The target is a bacterial anti-sigma factor antagonist.

Target sequence: MQGFQVKVEIDNPNAVFNMNGDLTHESQKRMLDAYEKVVSSKMQNILLDFSHVDYINSAGMSVIITILTKAQNAQQALFACGLSQHFQKIFDMVGLLKYMPHYDTKDEAMKNI

Starting nanobody, numbered sequentially along the chain: QVQLQESGGGLVQAGGSLRLSCAASGSSVSDSIWGWYRQAPGKQREFVAISVGDATLLAGSVKGRFTISRDNAKNTVYLQMNSLEPEDTAVYYCNVLRGFDIYWGQGTQVTVSA

Folding the sequences together gives this model.
Amino acid sequence: MQGFQVKVEIDNPNAVFNMNGDLTHESQKRMLDAYEKVVSSKMQNILLDFSHVDYINSAGMSVIITILTKAQNAQQALFACGLSQHFQKIFDMVGLLKYMPHYDTKDEAMKNI
Amino acid sequence: QVQLQESGGGLVQAGGSLRLSCAASGSSVSDSIWGWYRQAPGKQREFVAISVGDATLLAGSVKGRFTISRDNAKNTVYLQMNSLEPEDTAVYYCNVLRGFDIYWGQGTQVTVSA
Repeated sequence: MQGFQVKVEIDNPNAVFNMNGDLTHESQKRMLDAYEKVVSSKMQNILLDFSHVDYINSAGMSVIITILTKAQNAQQALFACGLSQHFQKIFDMVGLLKYMPHYDTKDEAMKNI
Repeated sequence: QVQLQESGGGLVQAGGSLRLSCAASGSSVSDSIWGWYRQAPGKQREFVAISVGDATLLAGSVKGRFTISRDNAKNTVYLQMNSLEPEDTAVYYCNVLRGFDIYWGQGTQVTVSA
């Protein structure tokens, strides 16, 4: 299998997006389809796991922000884990980490959300 | 390289409106993420708004009063600020995230008098 993949792991009230590959314009459909699955299940918390994401461009950032906006409108909390130090800095500089708190690992995130 | 120039700041009475503009020059920024931020004296810089694709995100403190919009043909993003309050007084900065690079403007002062 090539290209971006996302697997949604549901553990009510939490959903985990296990992402693999690059976040670009090509990842948009899979990410938005995965989010619709979470909306239909009415999860309270969504965790985006970036530990297998090596590259994020502006289109990928657009997808993440779109999901954040949708989650806020549905009164869902969005969280992140596993970002590289480089992308943590970028997310912090644009202000996203105040709206999508970051944890080092999935296990750490799941203990705190 | 991308250079950003904010404009539209000034002095306004509480309840008034201002429209800020941020024009980009240099490389094209049509596929970029645009943001507005503000910094009041003695405070940390605060997120105000982001525009990306058809989506926008507004800080809770300005939701319902501010609107962000873009004109890609002019490489310009706007912040429409309505129902201004003295707490909105700050230097307003725009930025653009293009690829891995973040470009900042120089800022424009907004002052809201009681």

All structures here are computed, and the effect of each substitution is judged from how a predicted interface scores, with nothing measured.

## Variant 1: T56→P

The binder's T56, in CDR2, hydrogen-bonds through its backbone to target T69. With proline in its place, the variant ranks far worse than the starting design, and no reliable binding pose emerges. Proline has no amide hydrogen and restricts the backbone, so it may disrupt that bond or the local shape of CDR2. The baseline keeps T56.

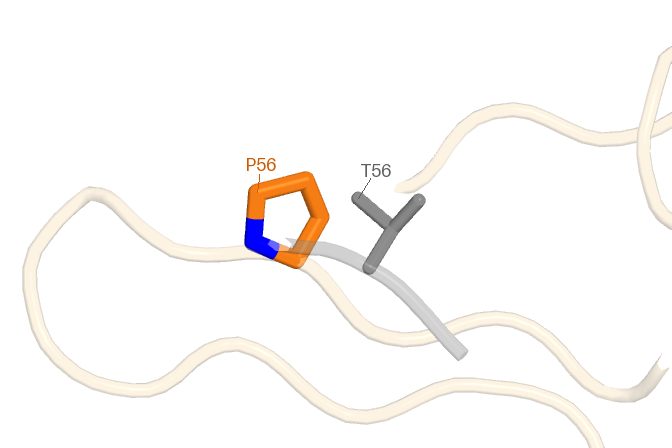
T56→P, with the old side chain in gray and the new one in orange; target residues, blue in these close-ups, are too distant to be drawn here. Throughout, dashed lines are the polar contacts of just the one model drawn; some don't hold up in repeat predictions, and the text doesn't count them.

## Variant 2: L57→F

Next along CDR2, L57 rests against target L68. Phenylalanine here scores far above the baseline and is carried forward.

The ring retains L68 and also reaches target T69, Q72 and Y99. Elsewhere, binder V52 and A55 pick up target S58 and S62 respectively, and framework K63 hydrogen-bonds to target Q72, although binder F100 loses target Y55. A broad, flat side chain probably bridges the helix carrying L68 and the loop carrying Y99 better than leucine can.

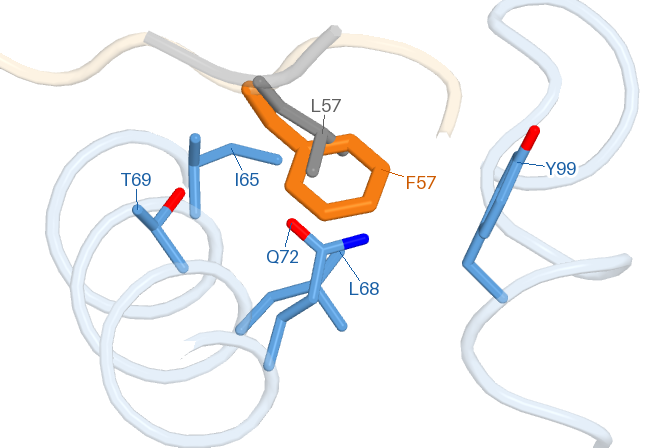
L57→F beside target I65, L68, T69, Q72 and Y99.

## Variant 3: I102→Y

In CDR3, I102 lies against target M93. The tyrosine variant ranks worse and is set aside. Y102 still meets M93, but binder L97 loses its contact with target V94. The larger ring may shift CDR3 enough to loosen this neighboring hydrophobic contact.

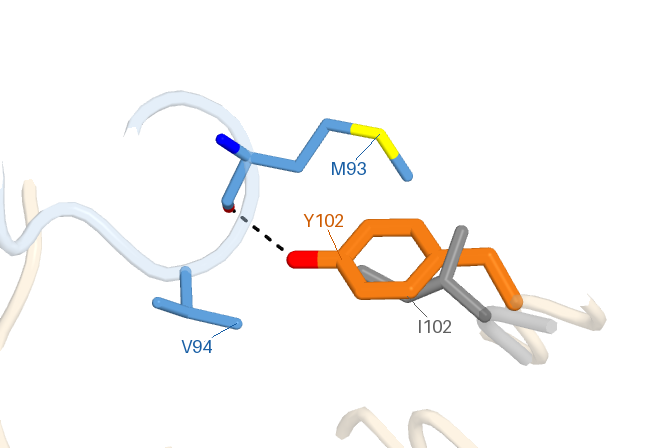
I102→Y with target M93 and V94.

## Variant 4: F57→R and L97→P

The binder's F57 spans target L68, T69, Q72 and Y99, while L97 in CDR3 covers target I90 and V94. Replacing both puts the variant far below the baseline, which stays as it is.

The prediction no longer places the binder with any certainty. Arginine brings charge to a largely nonpolar site, and proline could distort CDR3 while removing the leucine's contacts. Either might be responsible, and this variant cannot separate them.

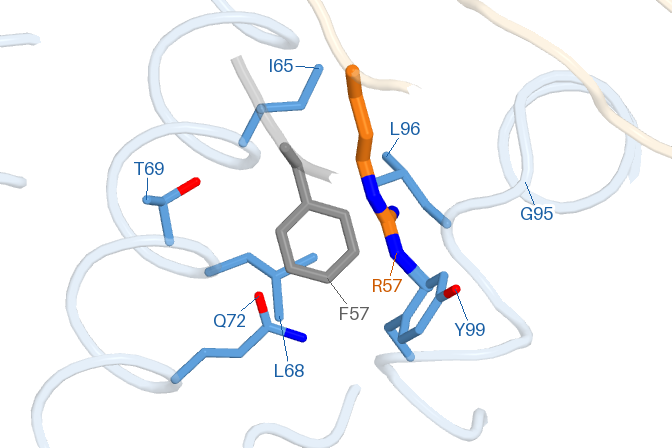
F57→R amid target residues including L68, T69, Q72 and Y99.

## Variant 5: G53→L

With no side chain, G53 in CDR2 only grazes target S62. Leucine ranks better, and this variant becomes the baseline.

L53 sits against target A59 and S62. In addition, the backbone of binder L58 hydrogen-bonds to target Q72, and binder F100 gains a contact with target K89. The leucine plausibly covers helix surface that glycine leaves bare, and it may also steady CDR2 by reducing its flexibility.

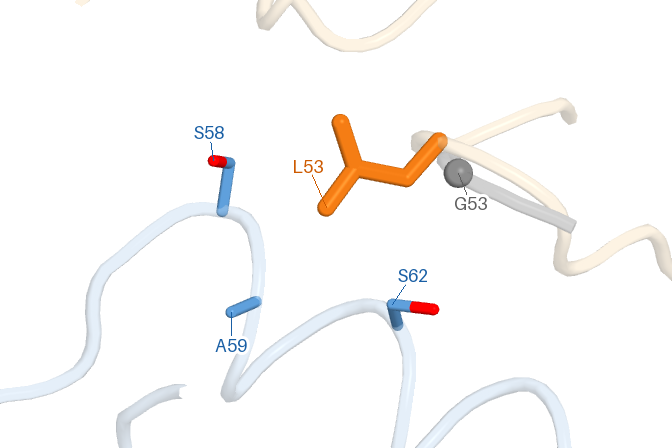
G53→L next to target S58, A59 and S62.

## Variant 6: G99→K

Another glycine, G99 in CDR3, makes marginal contact with target I90. Lysine leaves the ranking essentially unchanged and is not adopted. K99 finds no lasting partner on the target, and binder F100 loses target K89. The lysine probably points into solvent, and the K89 contact seems to matter little.

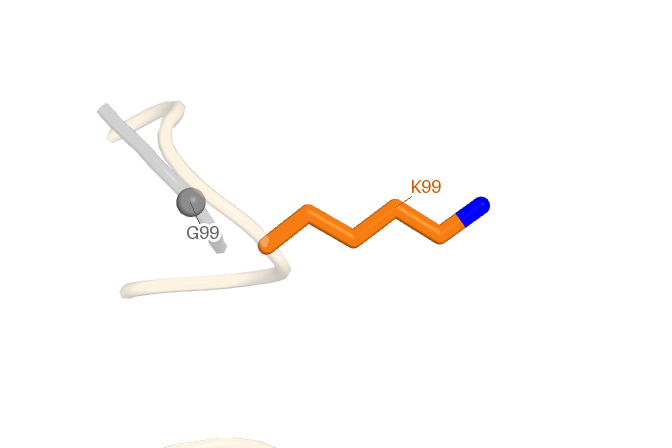
G99→K, with no target residue near enough to be drawn.

## Variant 7: T56→E and F57→L

In the baseline, binder T56 makes its backbone hydrogen bond to target T69, and F57 touches target L68, T69, Q72, L96 and Y99. The double substitution scores far below it and is dropped.

E56 only brushes target I65 and T69, while L57 holds just L68 and Y99. Binder L58 and K63 both lose their hydrogen bonds to target Q72, and framework Y37 no longer nestles against target V94. This stretch of the interface appears to loosen as a unit, though the pair alone cannot show which substitution causes it.

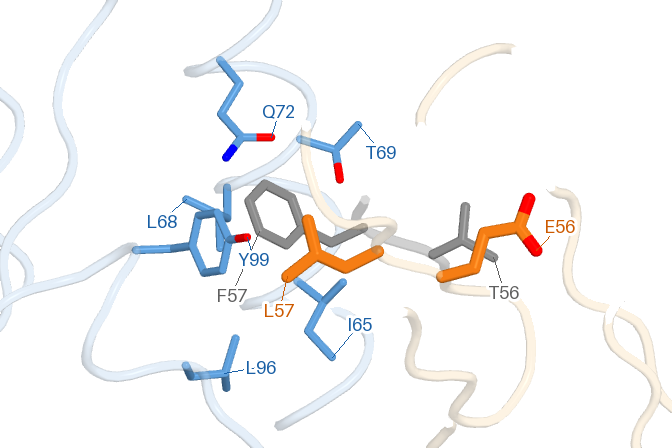
T56→E and F57→L with target I65, L68, T69, Q72, L96 and Y99.

## Variant 8: T56→M and F57→N

The same two binder residues change, the threonine bonded to target T69 and the phenylalanine reaching from target L68 to Y99. This pair ranks far worse, so the baseline stands.

Both new residues merely skim the target. Binder L58 loses its bond to target Q72, binder I50 leaves target L96, and the hydrogen bond from binder Y37 slips from the backbone of target V94 to that of M93. Small, polar asparagine seems a poor stand-in for an aromatic ring, but the methionine may contribute too.

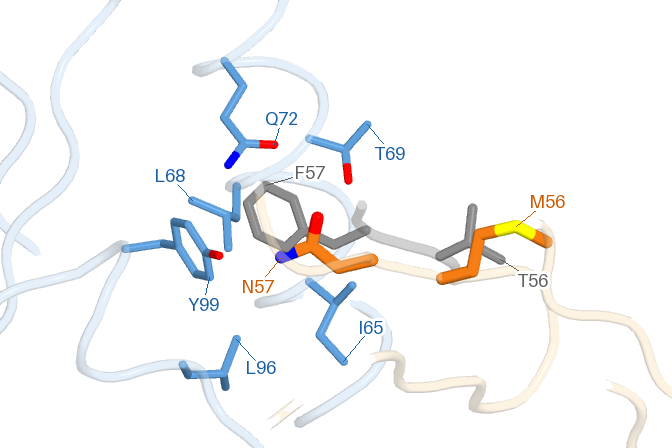
T56→M and F57→N facing target I65, L68, T69, Q72, L96 and Y99.

## Variant 9: F57→M

This time F57, in contact with target L68, T69, Q72, L96 and Y99, changes alone. Methionine falls far below the baseline, and phenylalanine stays.

M57 retains only L68 and Y99. Binder Y37 and I50 lose side-chain contact with target V94 and L96 respectively, and the bond from binder L58 to target Q72 disappears. Since methionine is also hydrophobic, the site probably depends on the ring's breadth and rigidity.

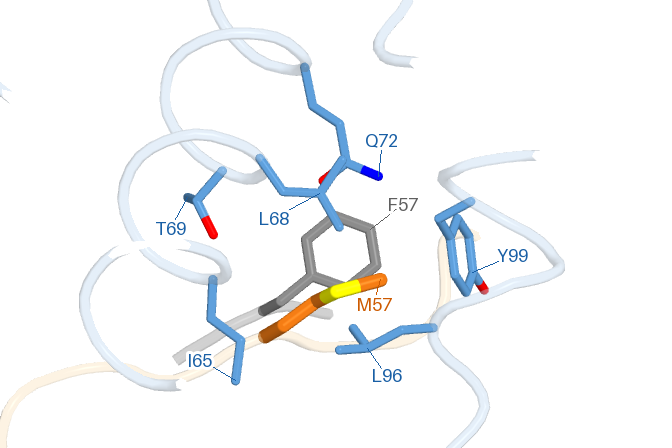
F57→M near target I65, L68, T69, Q72, L96 and Y99.

## Variant 10: A55→W

A55 in CDR2 tucks against target S62 and I65. Tryptophan ranks far worse and is discarded, with the model unable to settle on a convincing complex. The alanine lies close to the target helix, so there is probably no room for a bulky indole.

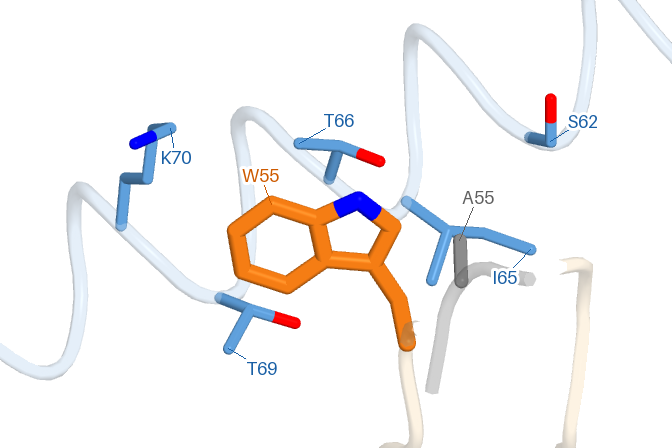
A55→W alongside target S62, I65, T66, T69 and K70.

## Variant 11: V52→Y

The binder's V52, also in CDR2, contacts target S58, M61, S62 and I65. With tyrosine, the design scores far below the baseline, so valine remains.

Y52 touches the same four residues, while binder A55 gains target T66 and binder F100 loses target K89. These small shifts do not explain so large a drop. One possibility is that the ring crowds a space that valine already fills.

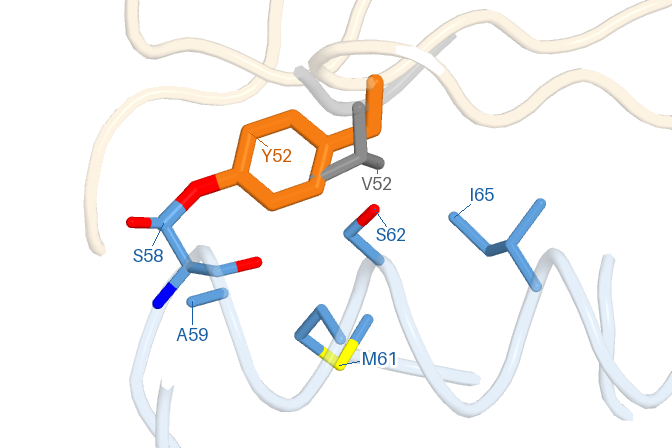
V52→Y against target S58, A59, M61, S62 and I65.

## Variant 12: F100→D and I102→L

In CDR3, F100 leans on target H86 and K89, and I102 on target M93. Together the substitutions rank better, and both enter the baseline.

D100 hydrogen-bonds to H86, and L102 maintains the contact with M93. A small polar residue may suit the histidine and lysine environment better than phenylalanine, or leucine may fit the methionine more comfortably. Neither substitution can be credited on its own.

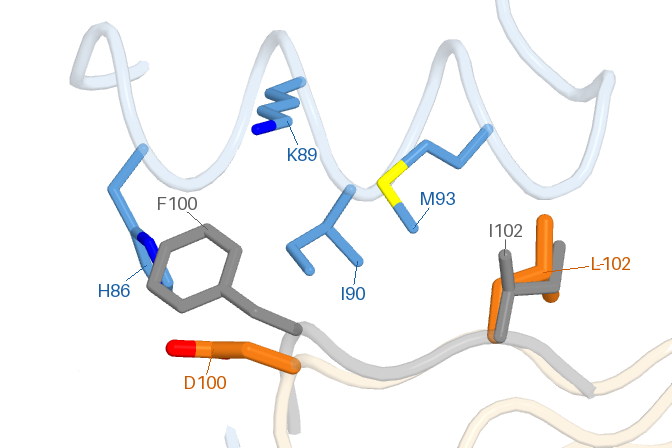
F100→D and I102→L with target H86, K89, I90 and M93.

## Variant 13: A59→M

The binder's A59, at the end of CDR2, is only just within reach of target Q72 and Y99. Methionine scores level with the baseline and is not retained. Its contacts remain just as faint, although framework F47 gains target G95. The flexible chain can presumably bend aside without adding useful surface.

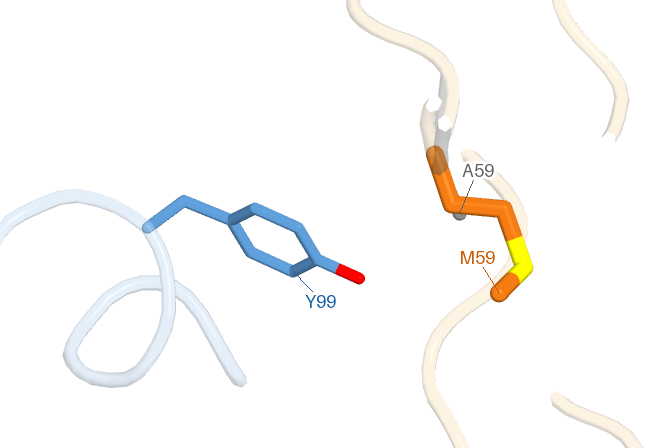
Binder A59→M near target Y99.

## Variant 14: F57→L

F57, now contacting target L68, T69, Q72 and Y99, reverts to the starting leucine with no other change. The variant ranks far worse, and the baseline keeps its phenylalanine.

L57 reaches only L68, and binder L58 loses its backbone bond to target Q72. This mirrors variant 2 and supports the need for a broad ring. It also suggests that F57→L could be enough to explain the drop in variant 7, leaving the effect of T56→E unknown.

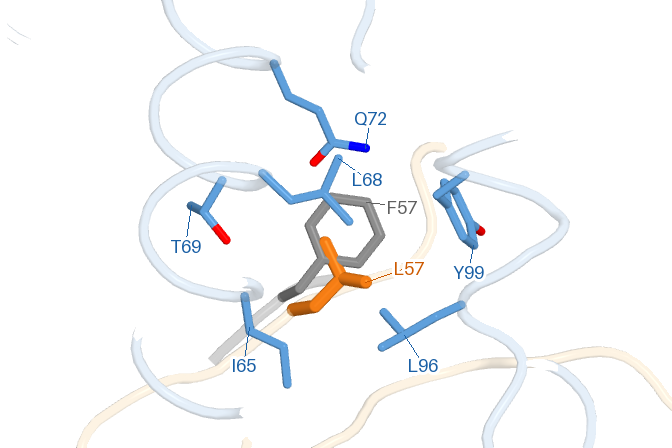
F57→L among target I65, L68, T69, Q72, L96 and Y99.

## Variant 15: L102→K

L102 in CDR3 sits against target M93. Lysine scores below the baseline and is not carried forward.

K102 still lies along M93 and even hydrogen-bonds to its backbone, while I33 in the binder's CDR1 gains target V94. The extra contacts do not account for the decline. Perhaps holding a charge beside a nonpolar patch costs more than the bond returns. Together with the tyrosine result, this points to a medium-sized aliphatic residue at 102.

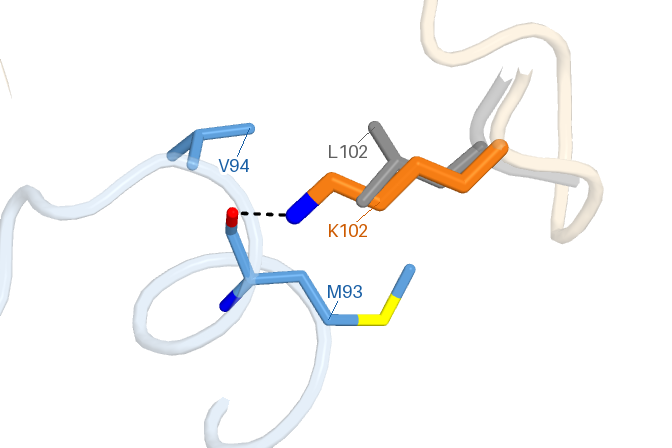
L102→K beside target M93 and V94.

## Variant 16: D100→N

The binder's D100 hydrogen-bonds to target H86. Its neutral counterpart, asparagine, ranks about the same, and aspartate stays in the baseline.

N100 has only glancing contact with target H86, I90 and M93, while binder L53 adds target S58. Neither the negative charge nor the hydrogen bond appears essential. The gain in variant 12 may therefore owe more to removing phenylalanine or introducing L102.

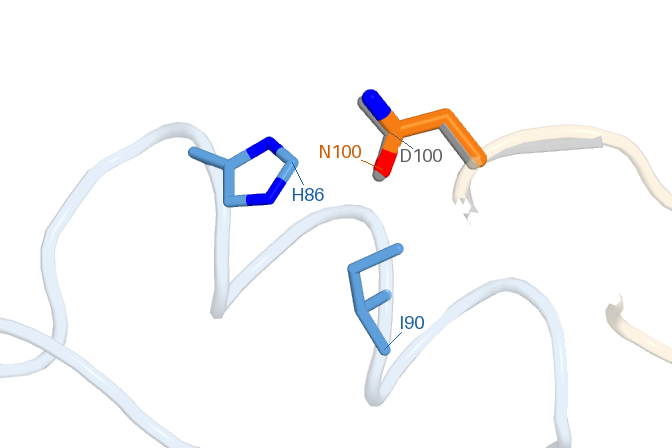
D100→N with target H86 and I90.

## Variant 17: A59→F

Binder A59, on the fringe of target Q72 and Y99, now receives an aromatic ring. The result is far below the baseline, so alanine is kept.

F59 presses against target G95 and Y99, and binder I33 gains target V94, but binder Y37 and I50 both lose side-chain contact with V94. Unlike the pliable methionine, a rigid ring may wedge against the target loop and displace the binder from its existing contacts.

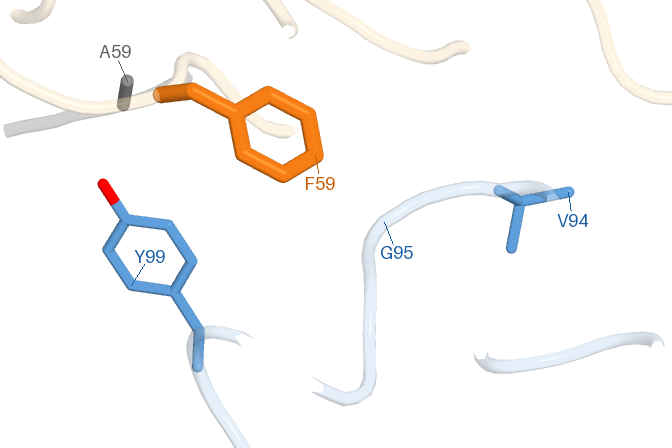
Binder A59→F next to target V94, G95 and Y99.

## Variant 18: L53→I

L53 in CDR2 covers target A59 and S62. Isoleucine makes no real difference to the ranking, and leucine is retained. I53 keeps both contacts and adds target S58. The site seems to accept either branched shape, provided the helix surface is covered.

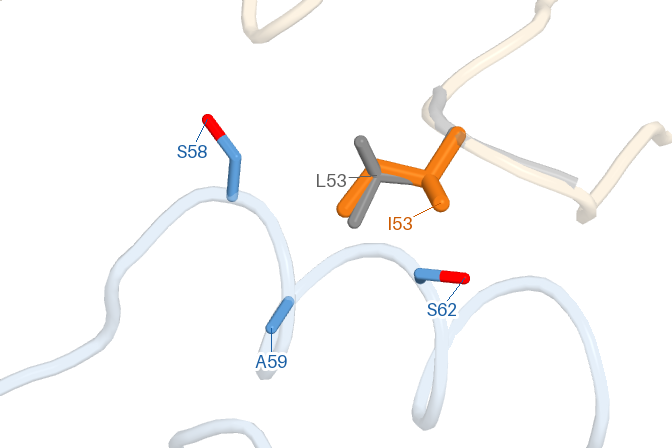
L53→I over target S58, A59 and S62.

## What the target asks of a binder

The best design is variant 12, which carries G53→L, L57→F, F100→D and I102→L. It ranks far better than the starting nanobody and has a confidently predicted interface, though whether it binds is unknown.

Final sequence: QVQLQESGGGLVQAGGSLRLSCAASGSSVSDSIWGWYRQAPGKQREFVAISVLDATFLAGSVKGRFTISRDNAKNTVYLQMNSLEPEDTAVYYCNVLRGDDLYWGQGTQVTVSA

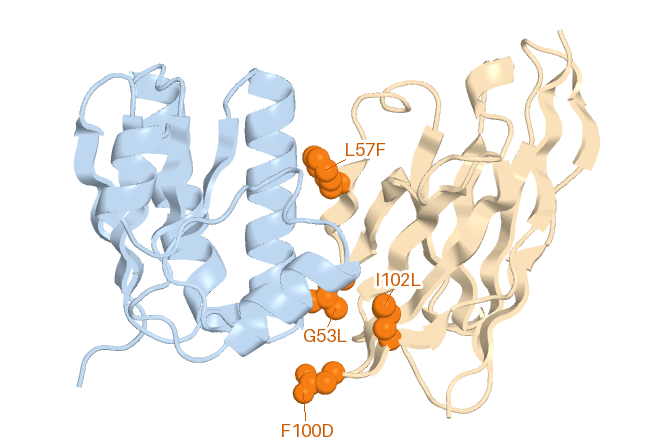
The final complex, with the target in pale blue, the binder in pale orange and the side chains that differ from the start as orange spheres.

The predictions favor a close, mostly hydrophobic fit between CDR2 and the target helix running from S58 to N73. Binder position 57 gives the clearest lesson: phenylalanine, spanning target L68, T69, Q72 and Y99, scores far above leucine or methionine. Leucine or isoleucine suits binder position 53, while 52 and 55 do far better with compact valine and alanine than with the large rings tried. Backbone hydrogen bonds from binder T56 and L58 to target T69 and Q72 accompany this fit, along with bonds from binder K63 to target Q72 and N73.

On the other side, the models favor nonpolar cover for target I90, M93 and V94, supplied by binder L97 and a medium-sized aliphatic residue at 102. Binder position 100 accepts aspartate or asparagine. Binder Y37 and I50 meet target V94, and binder I33 and F47 meet target M61 and Y99 respectively, though none of these four is varied.

The predictions argue against proline at binder position 56, tyrosine at 52, tryptophan at 55, phenylalanine at 59, and tyrosine or lysine at 102. They favor new bulk only where there seems to be room for it, as at 53 and 57, so that the contacts around target Q72 and V94 stay intact.